# A nanobody interface with a bacterial DUF4031 domain-containing protein

The starting design was a nanobody (VHH) that sat against a tryptophan-rich surface of its target, a bacterial DUF4031 domain-containing protein. All structures and effects on binding were computed rather than measured, and may be mistaken.

Target sequence: MAVYVDAAIWKWAGHLWCHLLADNTDELHRFAAELGIKRSSYQGPPKTSAPHYDITGFERDRAVRLGAIECSREQIVAIFRRVRVPNGKSKR

Starting design: EVQLVESGGGLVQPGRSLTLSCAASGFTLDGRGVGWYRQAPGKQRELVAAILNGYIDYADSVKGRFTISRDNAKNSIYLQMNSLRPEDTALYYCAALDSLRLKLYWGQGTQVTVSS

Residues were numbered sequentially along each chain, not by an antibody scheme. The target's Trp12 lay at the centre of the interface, surrounded by the binder's Tyr37, Ala50, Leu52, Leu97 and Leu104. The binder's CDR1 loop reached the target's Gln43 and Lys47, CDR2 covered the region around its Trp17, and CDR3 extended past its His19 and His52 to a helix.

## The base of CDR1

The first variant changed the binder's glycine 33 to phenylalanine, and it underperformed the starting design in silico by a wide margin. Gly33 had only grazed the target's Trp12, and with phenylalanine the complex could not be modelled with confidence. There may have been no room for a ring so near the central tryptophan.

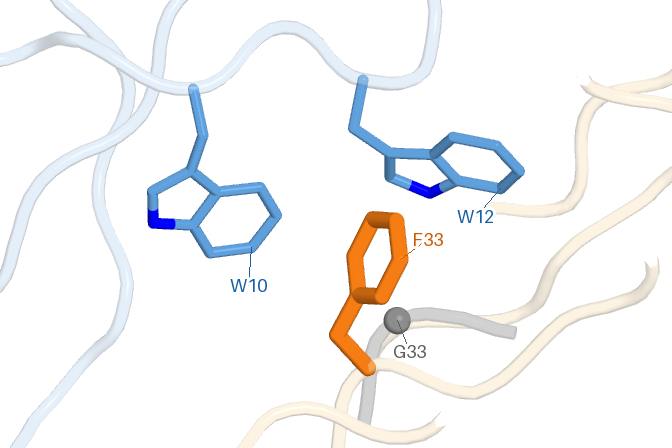
Glycine 33 to phenylalanine beside the target's Trp10 and Trp12, with the old residue in gray, the new in orange and target residues in blue. Throughout, dashed lines are the polar contacts of just the one model drawn; a bond that most other predictions lack is treated as absent in the text.

Changing the binder's glycine 35 to methionine also gave a variant that greatly underperformed the start in silico. This glycine likewise lay at the fringe of the target's Trp12, and its replacement left no reliable binding arrangement. A residue that makes little contact may still matter for the space it leaves free.

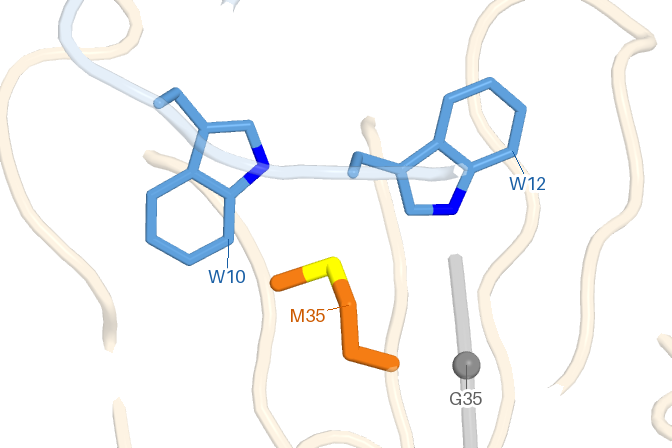
Glycine 35 to methionine, with the target's Trp10 and Trp12.

## The CDR1 and CDR3 flanks

The next variant combined glycine 31 to asparagine in CDR1 with leucine 102 to tryptophan in CDR3, and it outperformed the start in silico. Asn31 kept the backbone hydrogen bond to the target's Gln43, packed against its Ser41 and Gln43, and added hydrogen bonds to the target backbone at Ser40 and Tyr42. Where Leu102 had rested only on the target's Trp10, the larger indole also reached its His19, Arg73 and Val77. Either edit could have supplied the gain, and both were carried forward.

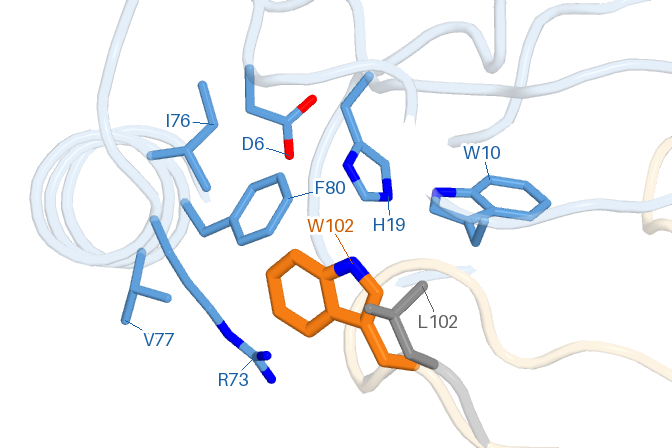
Leucine 102 to tryptophan among the target's Trp10, His19, Arg73 and Val77.

With the binder's leucine 100 changed to asparagine, the variant underperformed the best design so far in silico. This CDR3 leucine had nestled against the target's Ala50, His52 and Phe80, whereas asparagine only skimmed its His19, His52 and Phe80. A polar amide probably suited this largely nonpolar patch less well. Two CDR1 contacts also disappeared.

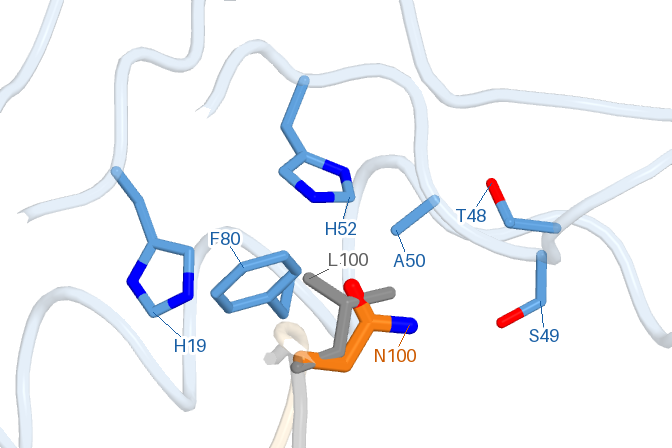
Leucine 100 to asparagine, facing the target's His19, Ala50, His52 and Phe80.

## Around the target's Trp12 and Trp17

Two binder edits, asparagine 31 to serine and leucine 52 to glutamate, together produced a variant that severely underperformed the best design so far in silico. Asn31 had bonded to the target backbone, and Leu52 in CDR2 had lain across the target's Trp12 and Trp17; after the edits, no dependable complex emerged. Burying a carboxylate between tryptophans was a plausible cause, as was shortening residue 31, but the two effects could not be separated.

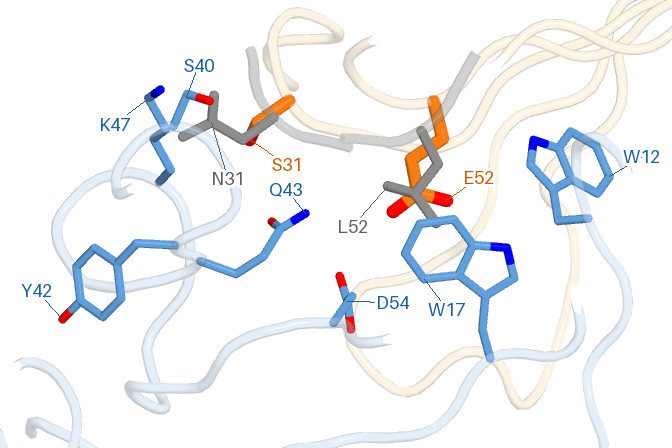
Asparagine 31 to serine and leucine 52 to glutamate, with the target's Trp12, Trp17, Ser40, Tyr42 and Gln43.

The edit of valine 34 to glycine in CDR1 left performance in silico about level with the best design so far, and it was not retained. Val34 had made a backbone hydrogen bond to the target's Trp12, which Gly34 merely brushed, and the binder's Asn31 stopped packing against the target's Gln43. Neither that bond nor the valine side chain appeared essential.

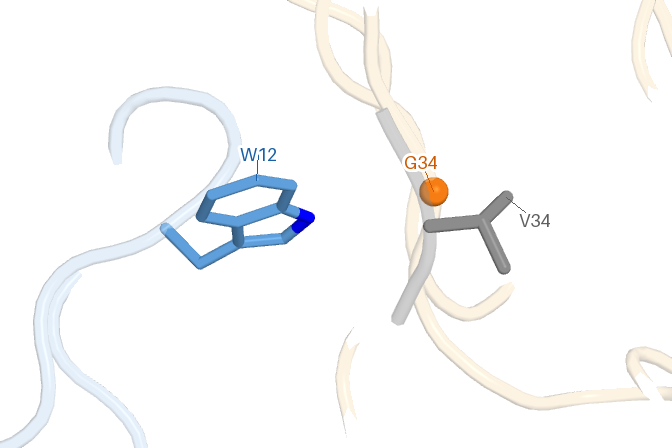
Valine 34 to glycine next to the target's Trp12.

When the binder's leucine 52 was changed to threonine, the variant underperformed the best design so far in silico by a large margin. Threonine still touched the target's Trp12 and Trp17 and even hydrogen-bonded to Trp12. Contacts shifted around it, however: the binder's Val34 and Ala50 lost their hold on Trp12, while its Leu47, Asp57 and Ala95 gained interactions. The smaller, polar residue may have altered how the core seated, at a cost the new contacts did not repay.

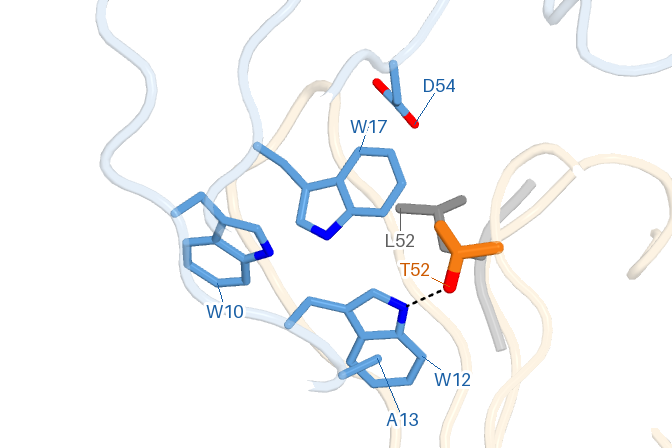
Leucine 52 to threonine beside the target's Trp12 and Trp17.

## The CDR3 face

A variant with the binder's leucine 104 changed to isoleucine outperformed the best design so far in silico, and the edit was kept. Both isomers leaned on the target's Trp12, and the only other difference was that the binder's Trp102 lost contact with the target's Trp10. The contacts did not explain the gain.

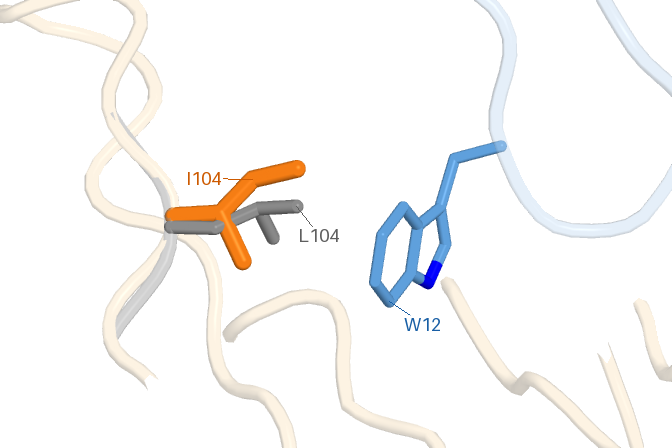
Leucine 104 to isoleucine against the target's Trp12.

Returning the binder's tryptophan 102 to leucine gave a variant that underperformed this new best design in silico. The indole had spanned the target's His19 and its helical residues Arg73, Ile76, Val77 and Phe80, while leucine reached only the target's Trp10. Because Asn31 stayed in place, this variant isolated a contribution from Trp102, most likely its broad coverage of the helix.

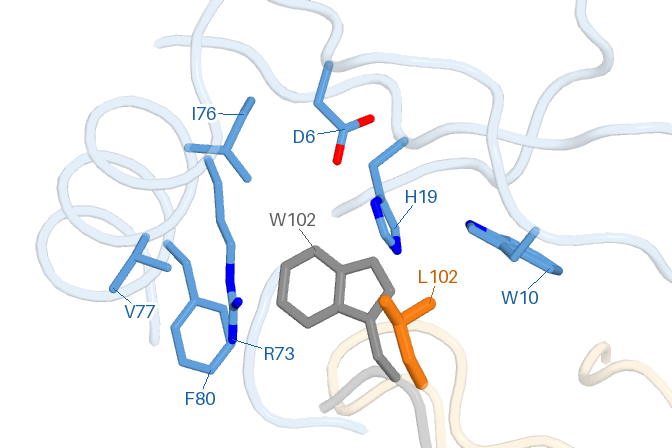
Tryptophan 102 to leucine, with the target's Trp10, His19, Arg73, Ile76, Val77 and Phe80.

## The rim of the interface

In CDR2, aspartate 57 was changed to glycine, and the result underperformed the best design so far in silico. Asp57 had sat against the target's Ala13 and Gly14, in the loop following Trp12, and glycine retained only a faint contact with Ala13. Lost cover over this loop, or a more flexible backbone, may have outweighed the contacts that the binder's Leu52 and Trp102 gained with the target's Trp10.

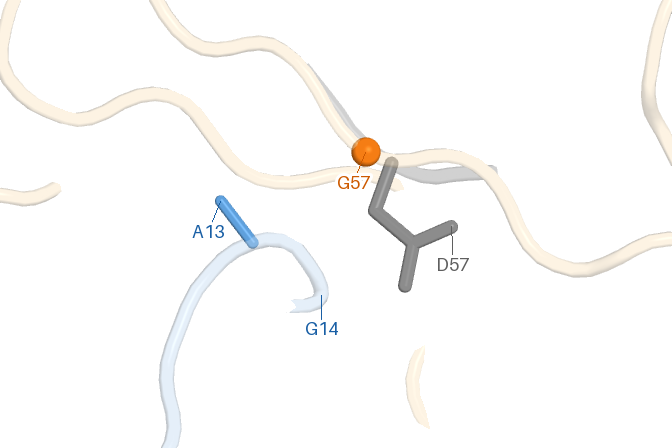
Aspartate 57 to glycine beside the target's Ala13 and Gly14.

The variant carrying threonine 28 to tryptophan in CDR1 outperformed the best design so far in silico and replaced it. Old and new residues alike contacted only the target's Lys47. An indole can lie along a lysine's aliphatic chain and interact favorably with its charge, which might account for the gain, although no new partner appeared.

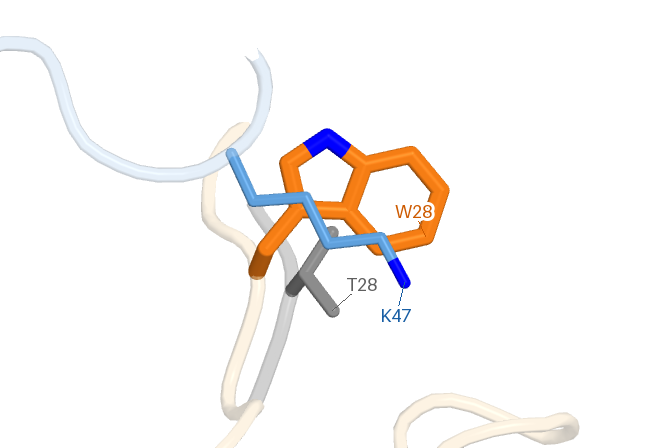
Threonine 28 to tryptophan alongside the target's Lys47.

Changing the binder's aspartate 57 to methionine yielded a variant that heavily underperformed the best design so far in silico. In that design, Asp57 touched the target's Ala13 and Gly14 and hydrogen-bonded to the Gly14 backbone. Methionine kept only the Ala13 contact, and the binder's Val34 and Ile51 both lost their backbone bonds to the target's Trp12. Taken with the glycine result, this suggested that the target loop preferred a short polar partner.

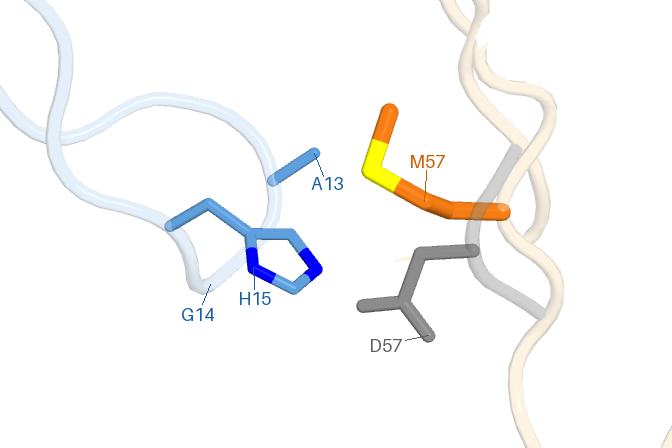
Aspartate 57 to methionine near the target's Ala13, Gly14 and His15.

## The core and its polar neighbors

With the binder's leucine 52 changed to valine, the variant underperformed the best design so far in silico, and the gap was large. Valine still met the target's Trp12 and Trp17, but the binder's Ala50 came away from the target's Trp12 and Ala13, and Val34 in CDR1 lost its backbone bond. Since nonpolar valine fared like threonine, polarity alone was an unlikely explanation. The site seemed to need the length and shape of leucine.

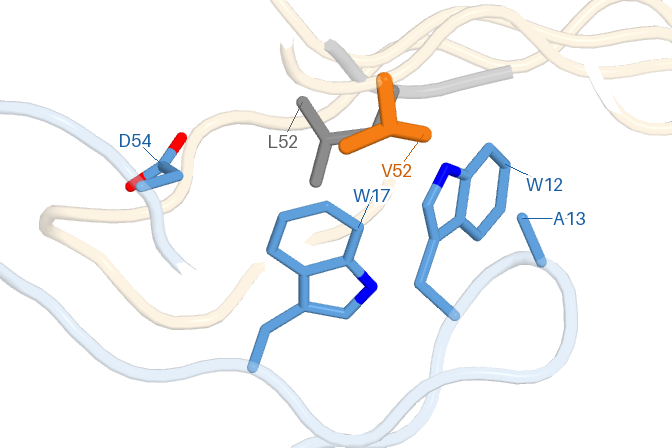
Leucine 52 to valine, with the target's Trp12, Ala13 and Trp17.

Alanine 95 to methionine and serine 99 to histidine were introduced together in CDR3, and this variant greatly underperformed the best design so far in silico. Met95 pressed against the target's Trp12, which alanine had scarcely reached, while the binder's Ile104 lost contact with it. Ser99 had hydrogen-bonded to the target's His52 and Asp54 and, through its backbone, to His19. Histidine bonded to the target's His19 and Asp54 and touched its Trp10, but gave up His52. Crowding at either position could have been responsible.

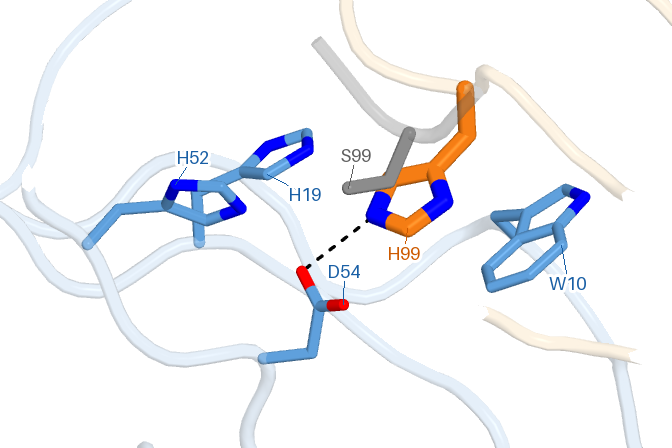
Serine 99 to histidine among the target's Trp10, His19, His52 and Asp54.

The binder's isoleucine 51 was next changed to leucine, giving a variant that roughly matched the best design so far in silico and was not adopted. Both residues bonded to the target's Trp12 through the backbone, which probably made a similar side chain easy to tolerate. The binder's Asp57 lost its hydrogen bond to the target's Gly14 without evident cost, so that bond alone was unlikely to explain the value of aspartate.

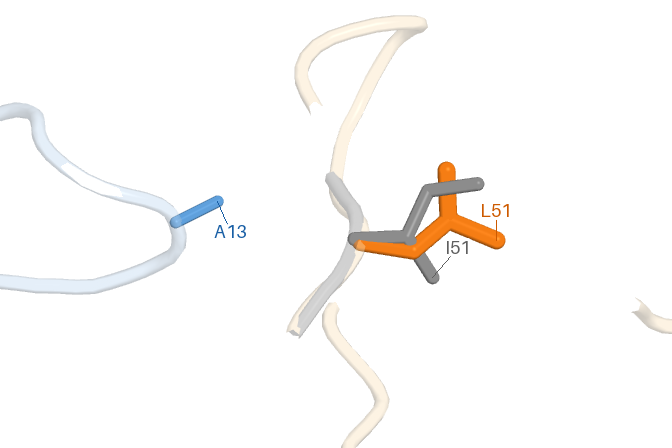
Isoleucine 51 to leucine near the target's Ala13.

Pairing asparagine 31 to arginine in CDR1 with tyrosine 55 to histidine in CDR2 produced a variant on a par with the best design so far in silico, and neither edit was kept. Arg31 preserved the hydrogen bonds to the target's Ser40, Tyr42 and Gln43. His55 lay against the target's His15, Trp17 and Thr56 as tyrosine had, but bonded to its His15 instead of its Glu59. Both edits may have been tolerated, or their effects may have cancelled.

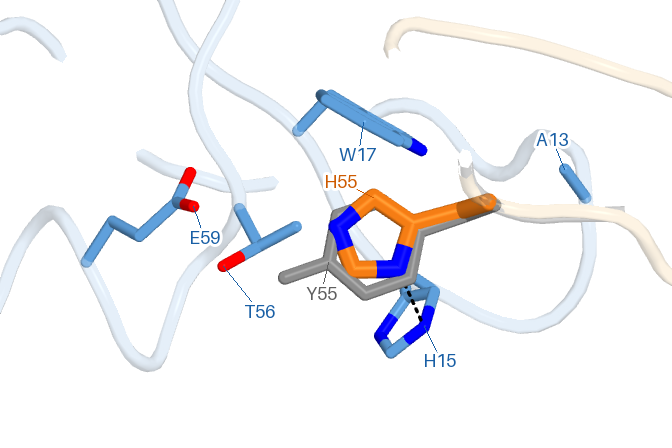
Tyrosine 55 to histidine, with the target's His15, Trp17, Thr56 and Glu59.

## The interface as a whole

The best design overall carried four edits: threonine 28 to tryptophan, glycine 31 to asparagine, leucine 102 to tryptophan and leucine 104 to isoleucine. It far outperformed the starting design in silico, and its interface was predicted with confidence.

Final design: EVQLVESGGGLVQPGRSLTLSCAASGFWLDNRGVGWYRQAPGKQRELVAAILNGYIDYADSVKGRFTISRDNAKNSIYLQMNSLRPEDTALYYCAALDSLRWKIYWGQGTQVTVSS

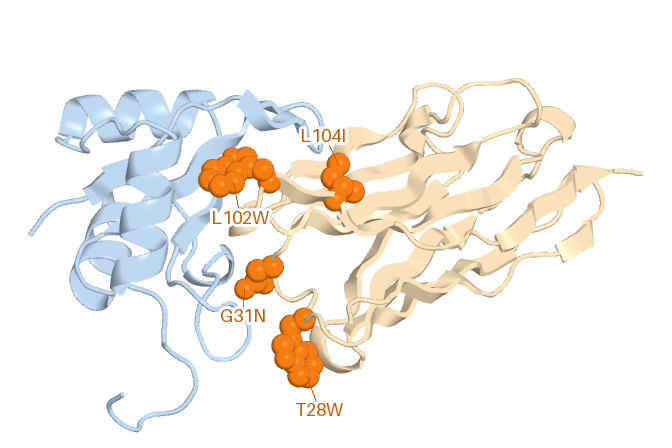
The whole final complex, with the target in pale blue, the binder in pale orange and side chains that differ from the start as orange spheres.

The predictions favored a binder that enclosed the target's Trp12 without crowding it. In that core, the binder did best with leucine at 52, isoleucine at 104 and glycine at 33 and 35. In CDR3, the models preferred hydrophobic leucine at 100 and a large tryptophan at 102 against the target's histidines and helix. At the rim, they favored tryptophan at 28 beside the target's Lys47 and aspartate at 57 over its Ala13 and Gly14. Binder position 31 accommodated side chains able to hydrogen-bond to the target backbone, although its contribution was never isolated.

The predictions argued against bulk at binder positions 33 and 35, short branched residues at 52, glycine or methionine at 57, asparagine at 100, and enlarging 95 and 99 together. They also disfavored glutamate at 52 combined with serine at 31. Added bulk was predicted to help at the edges of this site, while the centre rewarded a close match of shape.